Substitutions in a minibinder against a Butyrivibrio IrrE N-terminal-like domain-containing protein

The target sequence, possibly a single domain of this protein, was: MRKQEIVDFANGLRNTYHTNDPFELAKIWGIRIIERNHGFKGFKAQAVKFRGYAPYIAINSNYTEASKKILCAHELGHIFLHDETLNYFADIGGKINMQSEYEANLFVLALLEDQARLKVDMTEIPPYLLQNIVEQSIELKK

The starting binder, 80 residues long, was: NAAEKRRLRARFREGMARMQELEAKRDDLGYEYEELRKSGDDSPETIAKKQAIMQEFERLVNQFIDVMMELYDLKYLLSQ

Predicted structure:
């Protein structure tokens, strides 16, 4: 099933490259991280693809380091899972693909949490609860 | 207020047009870079041209990010 494939993929990345750090994984895959200090909270992070070039991830650096890790992992999930359907114009236009967001959030949890420590099957976490878990961890710098 | 929202929507349309313009410029540079890559020419002149194109890509990437960040801000403000 697609959910389990996402969890297995995240575990495979961690096991193959010996890291769960999304910034390190981005470097390994040639995905550039571009941070911008942006004082307004409208922008958090966005994976961007130019035709013929590796994607990059733009991140608002006015979030805490812990939050930037989560934001980076979320956008990395889109790059790994949704490359053919990645469409930042559609996101800016106000349409949110709920399934793609669920899958990116599942990737975040699978990558950053140790499955052996987690007492619940992550694929059974309801989408709204998964979204809340990820979003509650995002904080702006003071 | 309706007047402020009209101004924000106008800025949003301008930003969307700017992103399309930046995408077109990127496509033009990509074509040029690919022609140099396919040539197989390792001369210092060709290496310098490839480097200059990569510097222009960097400039376009930064401009694209600036516009994108403004568009997300405008979308947030319009949702209030």
């Amino acid at each position: 099933m697609r959910k389990q494939e996402i969890v297995d993929f995240a575990n495979g990345l961690r096991n193959t490259y010996h890291t769960n750090d999304p910034f390190e994984l981005a470097k390994i895959w040639g995905i550039r991280i571009i941070e911008r200090n942006h004082g307004f909270k409208g922008f958090k992070a966005q994976a961007v693809k130019f035709r013929g070039y590796a994607p990059y991830i733009a991140i608002n650096s006015n979030y805490t380091e812990a939050s930037k890790k989560i934001l980076c992992a979320h956008e990395l999930g889109h790059i790994f899972l949704h490359d053919e359907t990645l469409n930042y114009f559609a996101d800016i236009g106000g349409k949110i693909n709920m399934q793609s967001e669920y899958e990116a959030n599942l990737f975040v949890l699978a990558l950053l949490e140790d499955q052996a420590r987690l007492k619940v099957d992550m694929t059974e976490i309801p989408p709204y609860l998964l979204q809340n878990i990820v979003e509650q961890s995002i904080e702006l710098k003071k | 207020n309706a007047a402020e929202k009209r101004r924000l929507r106008a800025r949003f349309r301008e930003g969307m047009a700017r992103m399309q313009e930046l995408e077109a410029k990127r496509d033009d540079l990509g074509y040029e870079y690919e022609e140099l890559r396919k040539s197989g020419d390792d001369s210092p002149e060709t290496i310098a041209k490839k480097q200059a194109i990569m510097q222009e890509f960097e400039r376009l990437v930064n401009q694209f990010i600036d516009v994108m960040m403004e568009l997300y801000d405008l979308k947030y403000l319009l949702s209030q």

All structures and changes in binding described here were predicted by computation, and none was measured.

The site combined target strands bearing Arg32, Arg36, Gln46, Val48 and Tyr56, loops around His38 to Phe43 and Phe50 to Tyr53, and a helical stretch from Tyr88 to Ile92. The binder's second helix ran across it from Phe57 to Tyr76, while its first helix met target Phe50 and the helical stretch. Each variant was made from the best design so far, called the parent sequence.

Predicted affinity with isoleucine in place of Tyr72 and glutamine in place of Asp73 stood far below that of the parent sequence. On the second helix, Tyr72 had lain against target Phe43 and Ile92 and hydrogen-bonded to Gln46, while Asp73 had bonded to target His38. The variant could not be placed reliably, so the loss of those interactions was only a plausible cause.

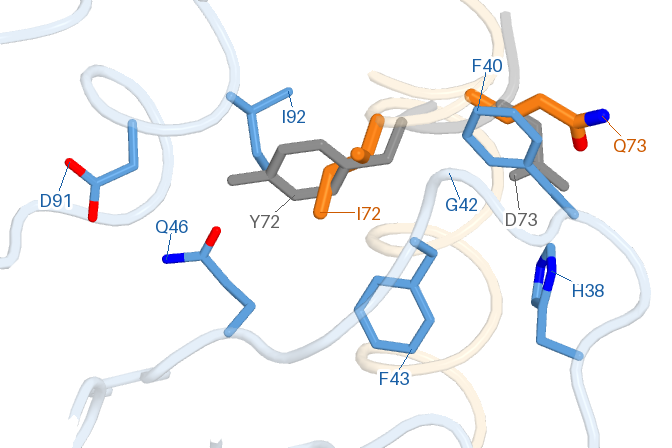
Isoleucine 72 and glutamine 73 (orange) over the old side chains (gray), with target His38, Phe43, Gln46 and Ile92 (blue). Throughout, dashed lines are the polar contacts of just the one model drawn; the discussion ignores those that don't recur across predictions.

With alanine in place of Glu58 and arginine in place of Tyr72, recognition of the target was predicted to deteriorate sharply. No dependable arrangement emerged. Alanine could not have kept the salt bridge to target Arg32, and arginine would have brought charge to the nonpolar surface of target Phe43 and Ile92. Either might have been costly.

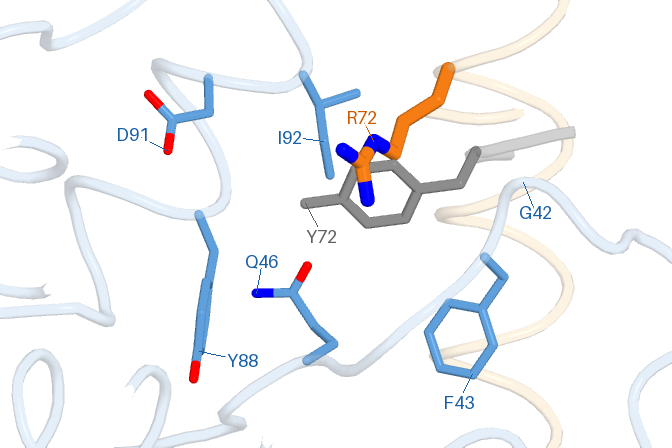
Arginine in place of Tyr72, with target Phe43, Gln46 and Ile92.

When the binder took glycine in place of Phe12 and arginine in place of Glu58, its complex was expected to form less readily. The geometry was uncertain, but glycine removed the first-helix ring that had touched target Ile92, and arginine presumably faced a like charge in target Arg32.

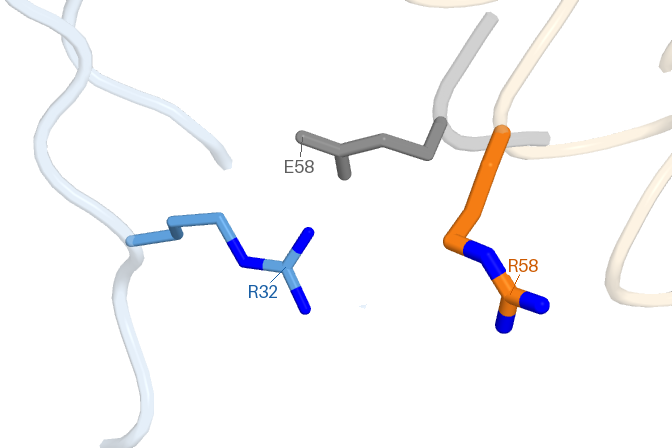
Arginine in place of Glu58, with target Arg32.

Computed affinity with leucine in place of Phe12 and tryptophan in place of Asp73 fell far below the parent's. Leucine offered target Ile92 less surface, and tryptophan may have crowded target His38 and Phe40, where the small aspartate had fitted. Without a trustworthy model of the complex, both ideas remained conjecture.

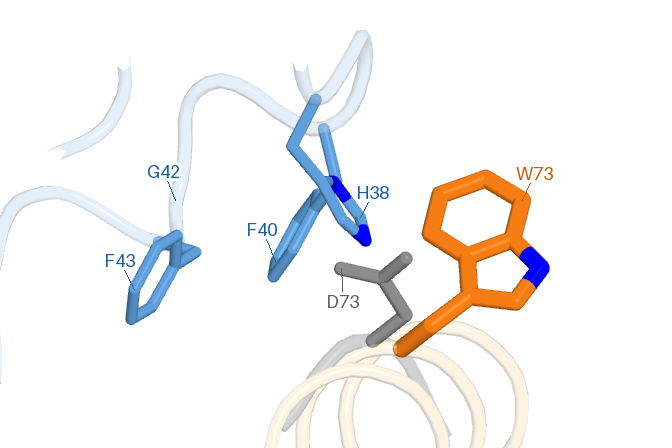
Tryptophan in place of Asp73, with target His38 and Phe40.

Given phenylalanine in place of Leu29 and valine in place of Tyr72, recognition was expected to deteriorate. Leu29, on the first helix, had only grazed target Tyr53. The likelier cost seemed to be valine's lack of a ring and of any hydrogen-bonding group for target Gln46, although the binder's position was unresolved.

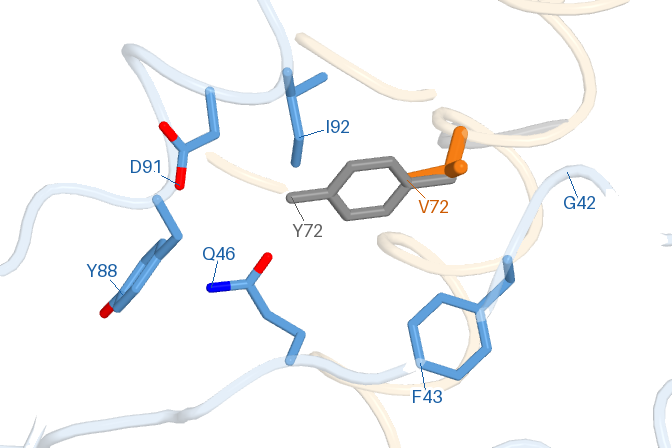
Valine in place of Tyr72, with target Phe43, Gln46 and Ile92.

With tyrosine in place of Asp73 and leucine in place of Lys75, the complex was predicted to form less readily. Asp73 had hydrogen-bonded to target His38, and Lys75 to the backbone of target Asp91 and Ile92. Leucine's side chain could donate no such bond and tyrosine was perhaps too bulky, but no reliable structure confirmed this.

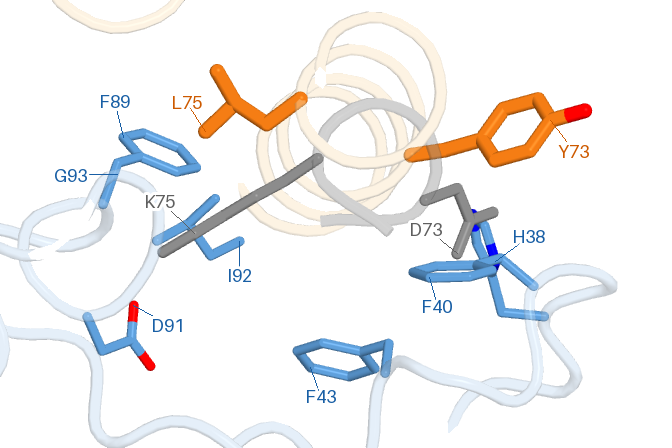
Tyrosine 73 and leucine 75, with target His38, Phe40, Asp91 and Ile92.

Modelled affinity with leucine in place of Phe64 and asparagine in place of Met69 stood far below that of the parent sequence. Midway along the interface, Phe64 had covered target Val48, Phe50 and Tyr88, and Met69 had rested on target Arg36, His38 and Phe43. The new placement was uncertain, but both substitutions probably gave up nonpolar packing.

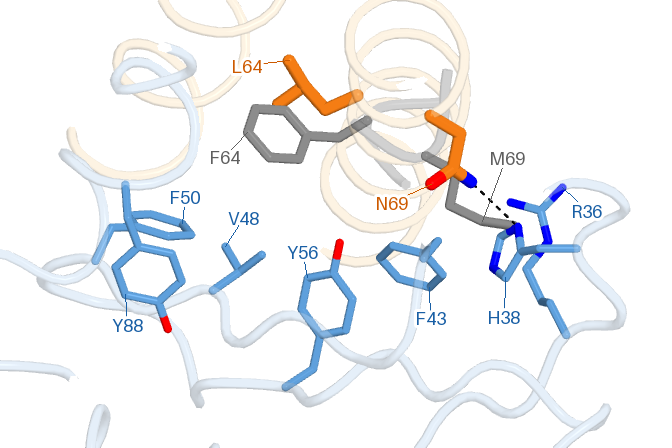
Leucine 64 and asparagine 69, with target His38, Phe43, Val48 and Phe50.

With isoleucine in place of Arg26 and tyrosine in place of Gly30, recognition was predicted to improve greatly. Both positions lay on the first helix. Ile26 kept the contact with target Phe50, and where glycine had scarcely reached target Tyr53, Tyr30 spread across Arg51, Gly52 and Tyr53 of that loop. Binder Tyr31 also gained packing and a hydrogen bond with target Arg51. The ring probably filled empty space, and removing a positive charge near that arginine may have helped, though the two effects were not separated. This variant became the parent sequence.

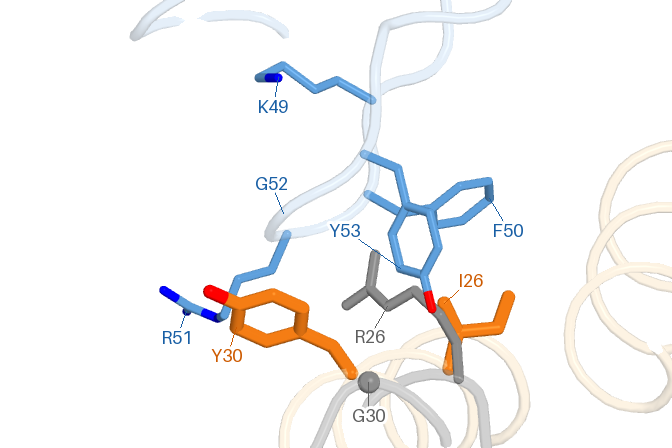
Isoleucine 26 and tyrosine 30, with target Phe50, Arg51, Gly52 and Tyr53.

When the binder received tyrosine in place of Phe64 and isoleucine in place of Met69, its complex was expected to form more readily. Tyr64 held target Val48 and Phe50 but not Tyr88, and Ile69 kept methionine's partners. Binder Asp66 gained a hydrogen bond to target His38 and binder Met54 reached target Tyr53, while the first helix shed some contacts with target Tyr88 and Phe89. Unlike the earlier leucine and asparagine, this pair preserved an aromatic ring and a hydrophobic neighbour, which may explain the difference. Both were carried forward.

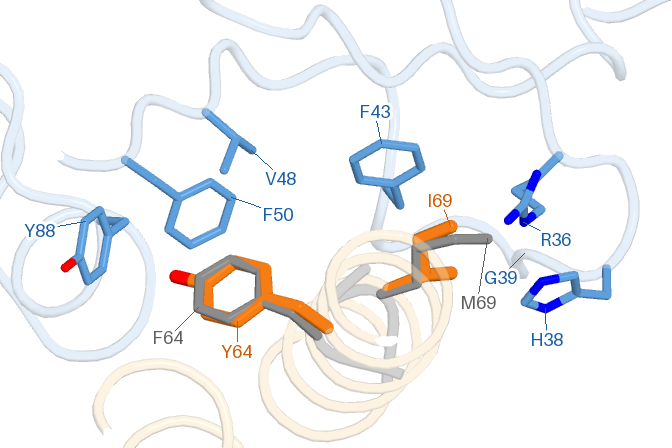
Tyrosine 64 and isoleucine 69, with target Arg36, His38, Phe43, Val48 and Phe50.

Predicted affinity with tryptophan in place of Phe57 and methionine in place of Glu58 lay far below the new parent's. Tryptophan met the same target residues as before, Phe50, Tyr53 and Tyr56, but methionine only brushed target Arg32. The lost salt bridge was a likely cause, along with hydrogen bonds to target His38 and Phe40 that disappeared farther along the helix.

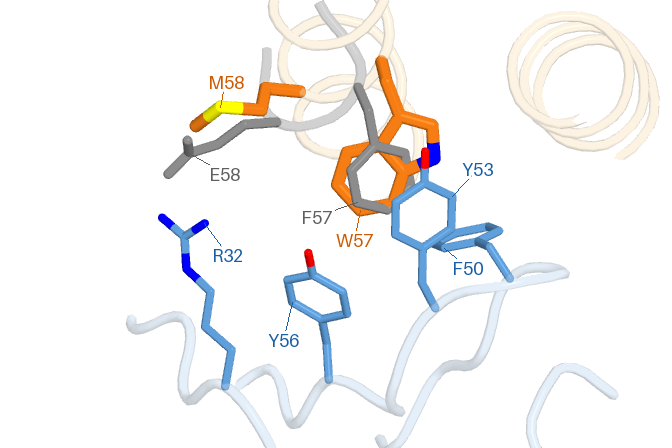
Tryptophan 57 and methionine 58, with target Arg32, Phe50, Tyr53 and Tyr56.

Given valine in place of Asp66 and leucine in place of Met68, recognition was expected to deteriorate. Asp66 had engaged target Arg36 and His38, whereas valine found no lasting partner. Met68 had spanned target Phe43, Gln46, Val48 and Ile92, of which leucine kept only Gln46. Charge pairing and reach both appeared to suffer.

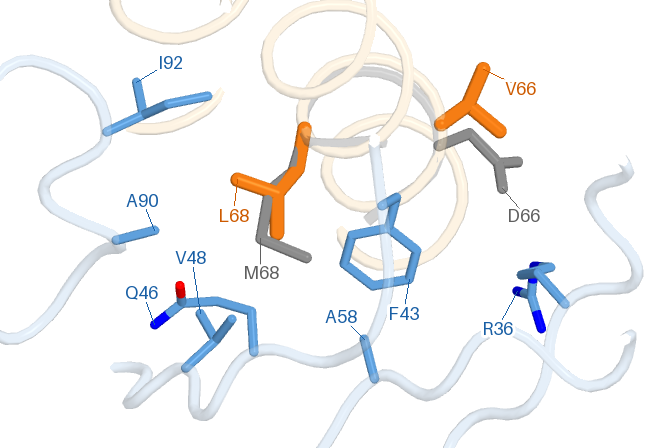
Valine 66 and leucine 68, with target Arg36, Phe43, Gln46 and Val48.

With isoleucine in place of both Gln20 and Asp73, the complex was predicted to form less readily. Position 20, on the first helix, made no persistent contact either way. Ile73 leaned on target His38 and Phe40 but could not reproduce aspartate's hydrogen bonds to the backbone of target Phe40 and Gly42, suggesting that this loop preferred a polar partner.

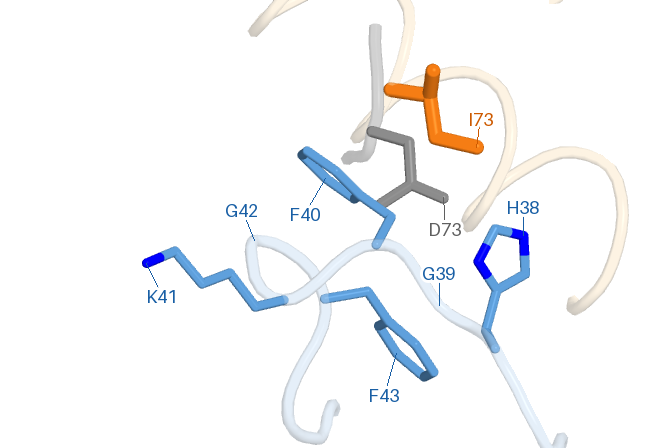
Isoleucine in place of Asp73, with target His38, Phe40 and Gly42.

Computed affinity with aspartate in place of Glu23 and histidine in place of Met68 stood far below that of the parent sequence. The shorter acid, on the first helix, lost target Phe89. Histidine retained target Gln46 and Ile92 but not Phe43 or Val48, so its rigid, polar ring seemed a poor match for the surface that flexible methionine had covered.

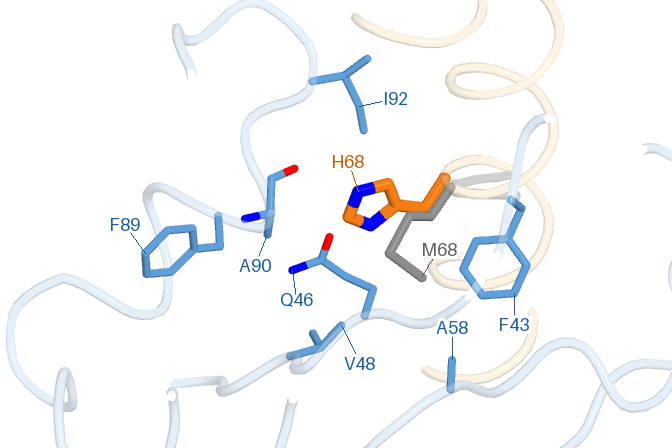
Histidine in place of Met68, with target Phe43, Gln46, Val48 and Ile92.

With histidine in place of Asp66 and tryptophan in place of Ile69, recognition was predicted to deteriorate severely. Histidine gave up the salt bridge to target Arg36 and the bond to target His38. Tryptophan added target Ile34 to isoleucine's contacts, but binder Ile65 lost that same residue and binder Asn62 lost its bond to target Arg36, as though the large ring had displaced its neighbours.

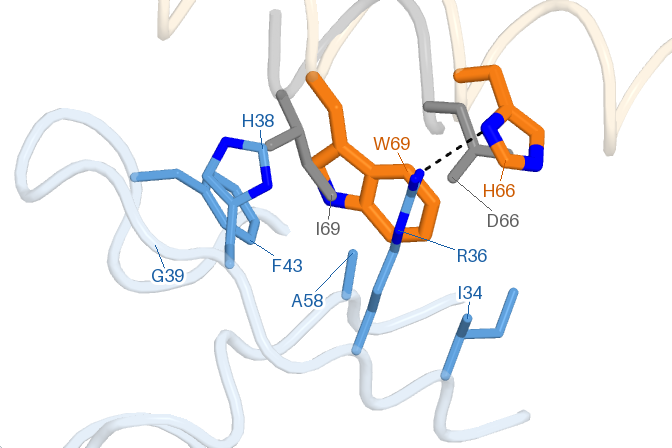
Histidine 66 and tryptophan 69, with target Ile34, Arg36, His38 and Phe43.

When the binder took alanine in place of Tyr64 and leucine in place of Met68, its complex was expected to form far less readily. Alanine hardly reached target Phe50, leucine let go of target Phe43, and neither covered target Val48. New contacts from binder Met19 to target Tyr88 and Phe89 apparently could not offset a hollowed centre.

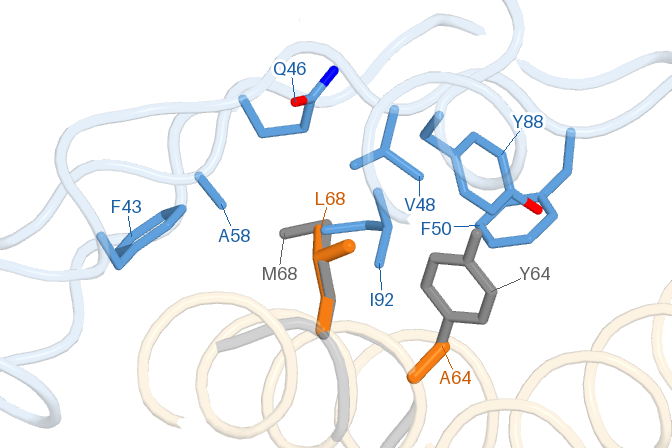
Alanine 64 and leucine 68, with target Phe43, Gln46, Val48 and Phe50.

Predicted affinity with arginine in place of Tyr33 and tryptophan in place of Tyr72 stood above that of the parent sequence. Tyr33, on the first helix, had lacked a stable target partner, whereas arginine hydrogen-bonded to the backbone of target Gly52 and lay against target Tyr53. Tryptophan kept the packing with target Phe43 and Ile92 and the bond to Gln46, combining a ring and a donor as the earlier replacements there had not. Either substitution could have supplied the gain, and both entered the parent sequence.

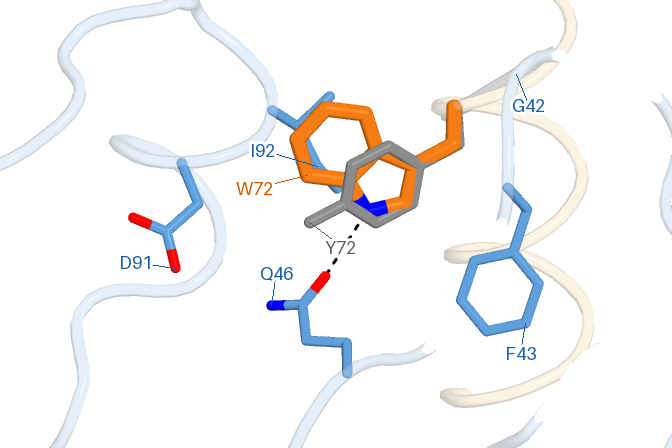
Tryptophan in place of Tyr72, with target Phe43, Gln46 and Ile92.

Given arginine in place of Gln20 and tryptophan in place of Tyr76, recognition was expected to continue essentially unaltered. Position 20 again made no lasting contact. Near the end of the second helix, tryptophan covered target Phe40, Lys41 and Gly42 just as tyrosine had, so either ring seemed adequate. The parent sequence was retained.

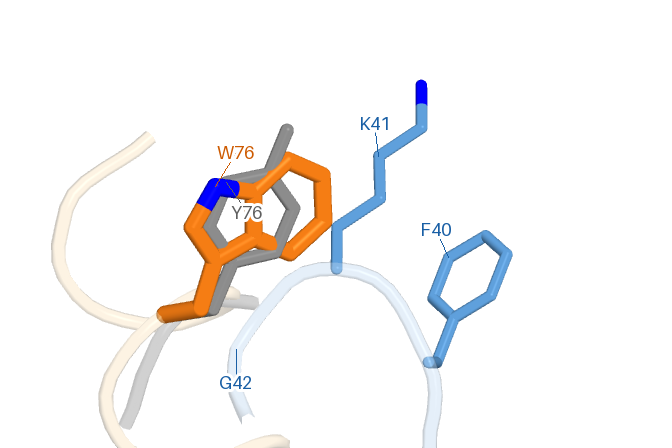
Tryptophan in place of Tyr76, with target Phe40, Lys41 and Gly42.

With leucine in place of Trp72 and isoleucine in place of Asp73, the complex was predicted to form less readily. Leucine kept target Phe43 but lost Ile92 and the bond to Gln46. Isoleucine still touched target Phe40 but forfeited the bonds to that loop's backbone. Hydrophobic contact alone appeared insufficient here.

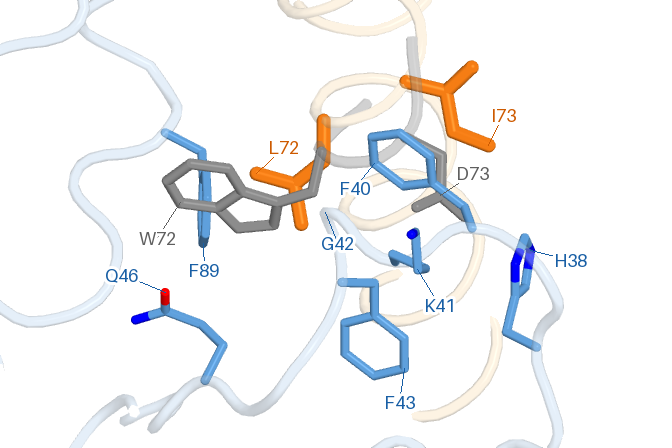
Leucine 72 and isoleucine 73, with target Phe40, Gly42, Phe43 and Gln46.

The best design overall carried Ile26, Tyr30, Arg33, Tyr64, Ile69 and Trp72. It was predicted to bind far better than the starting binder, through a confidently modelled interface.

Its sequence was: NAAEKRRLRARFREGMARMQELEAKIDDLYYEREELRKSGDDSPETIAKKQAIMQEFERLVNQYIDVMIELWDLKYLLSQ

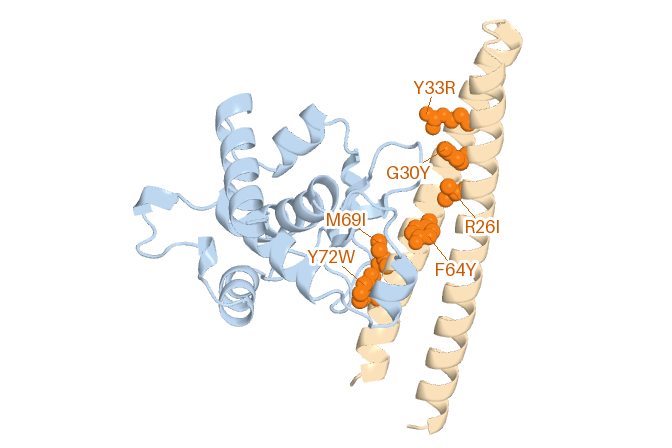
The final complex, with the target pale blue, the binder pale orange and the side chains that differ from the start as orange spheres.

The predictions favored a hydrophobic centre on the binder's second helix: an aromatic ring at 64 over target Val48 and Phe50, methionine at 68 reaching target Phe43 and Val48, and a medium-sized nonpolar residue at 69. At 72 they favored a ring able to hydrogen-bond to target Gln46, and at 76 either tyrosine or tryptophan. Around this centre they preferred acids, with Glu58 facing target Arg32, Asp66 facing target Arg36 and His38, and Asp73 bonding to the backbone of the target's Phe40 loop. On the first helix they favored Ile26, Tyr30 and Arg33 against the target's Phe50 to Tyr53 loop.

They disfavored variants that replaced those acids, shrank 64, exchanged Met68 for leucine or histidine, put asparagine or tryptophan at 69, or removed the ring at 72. Because the substitutions came in pairs, each preference at a single position remained an inference.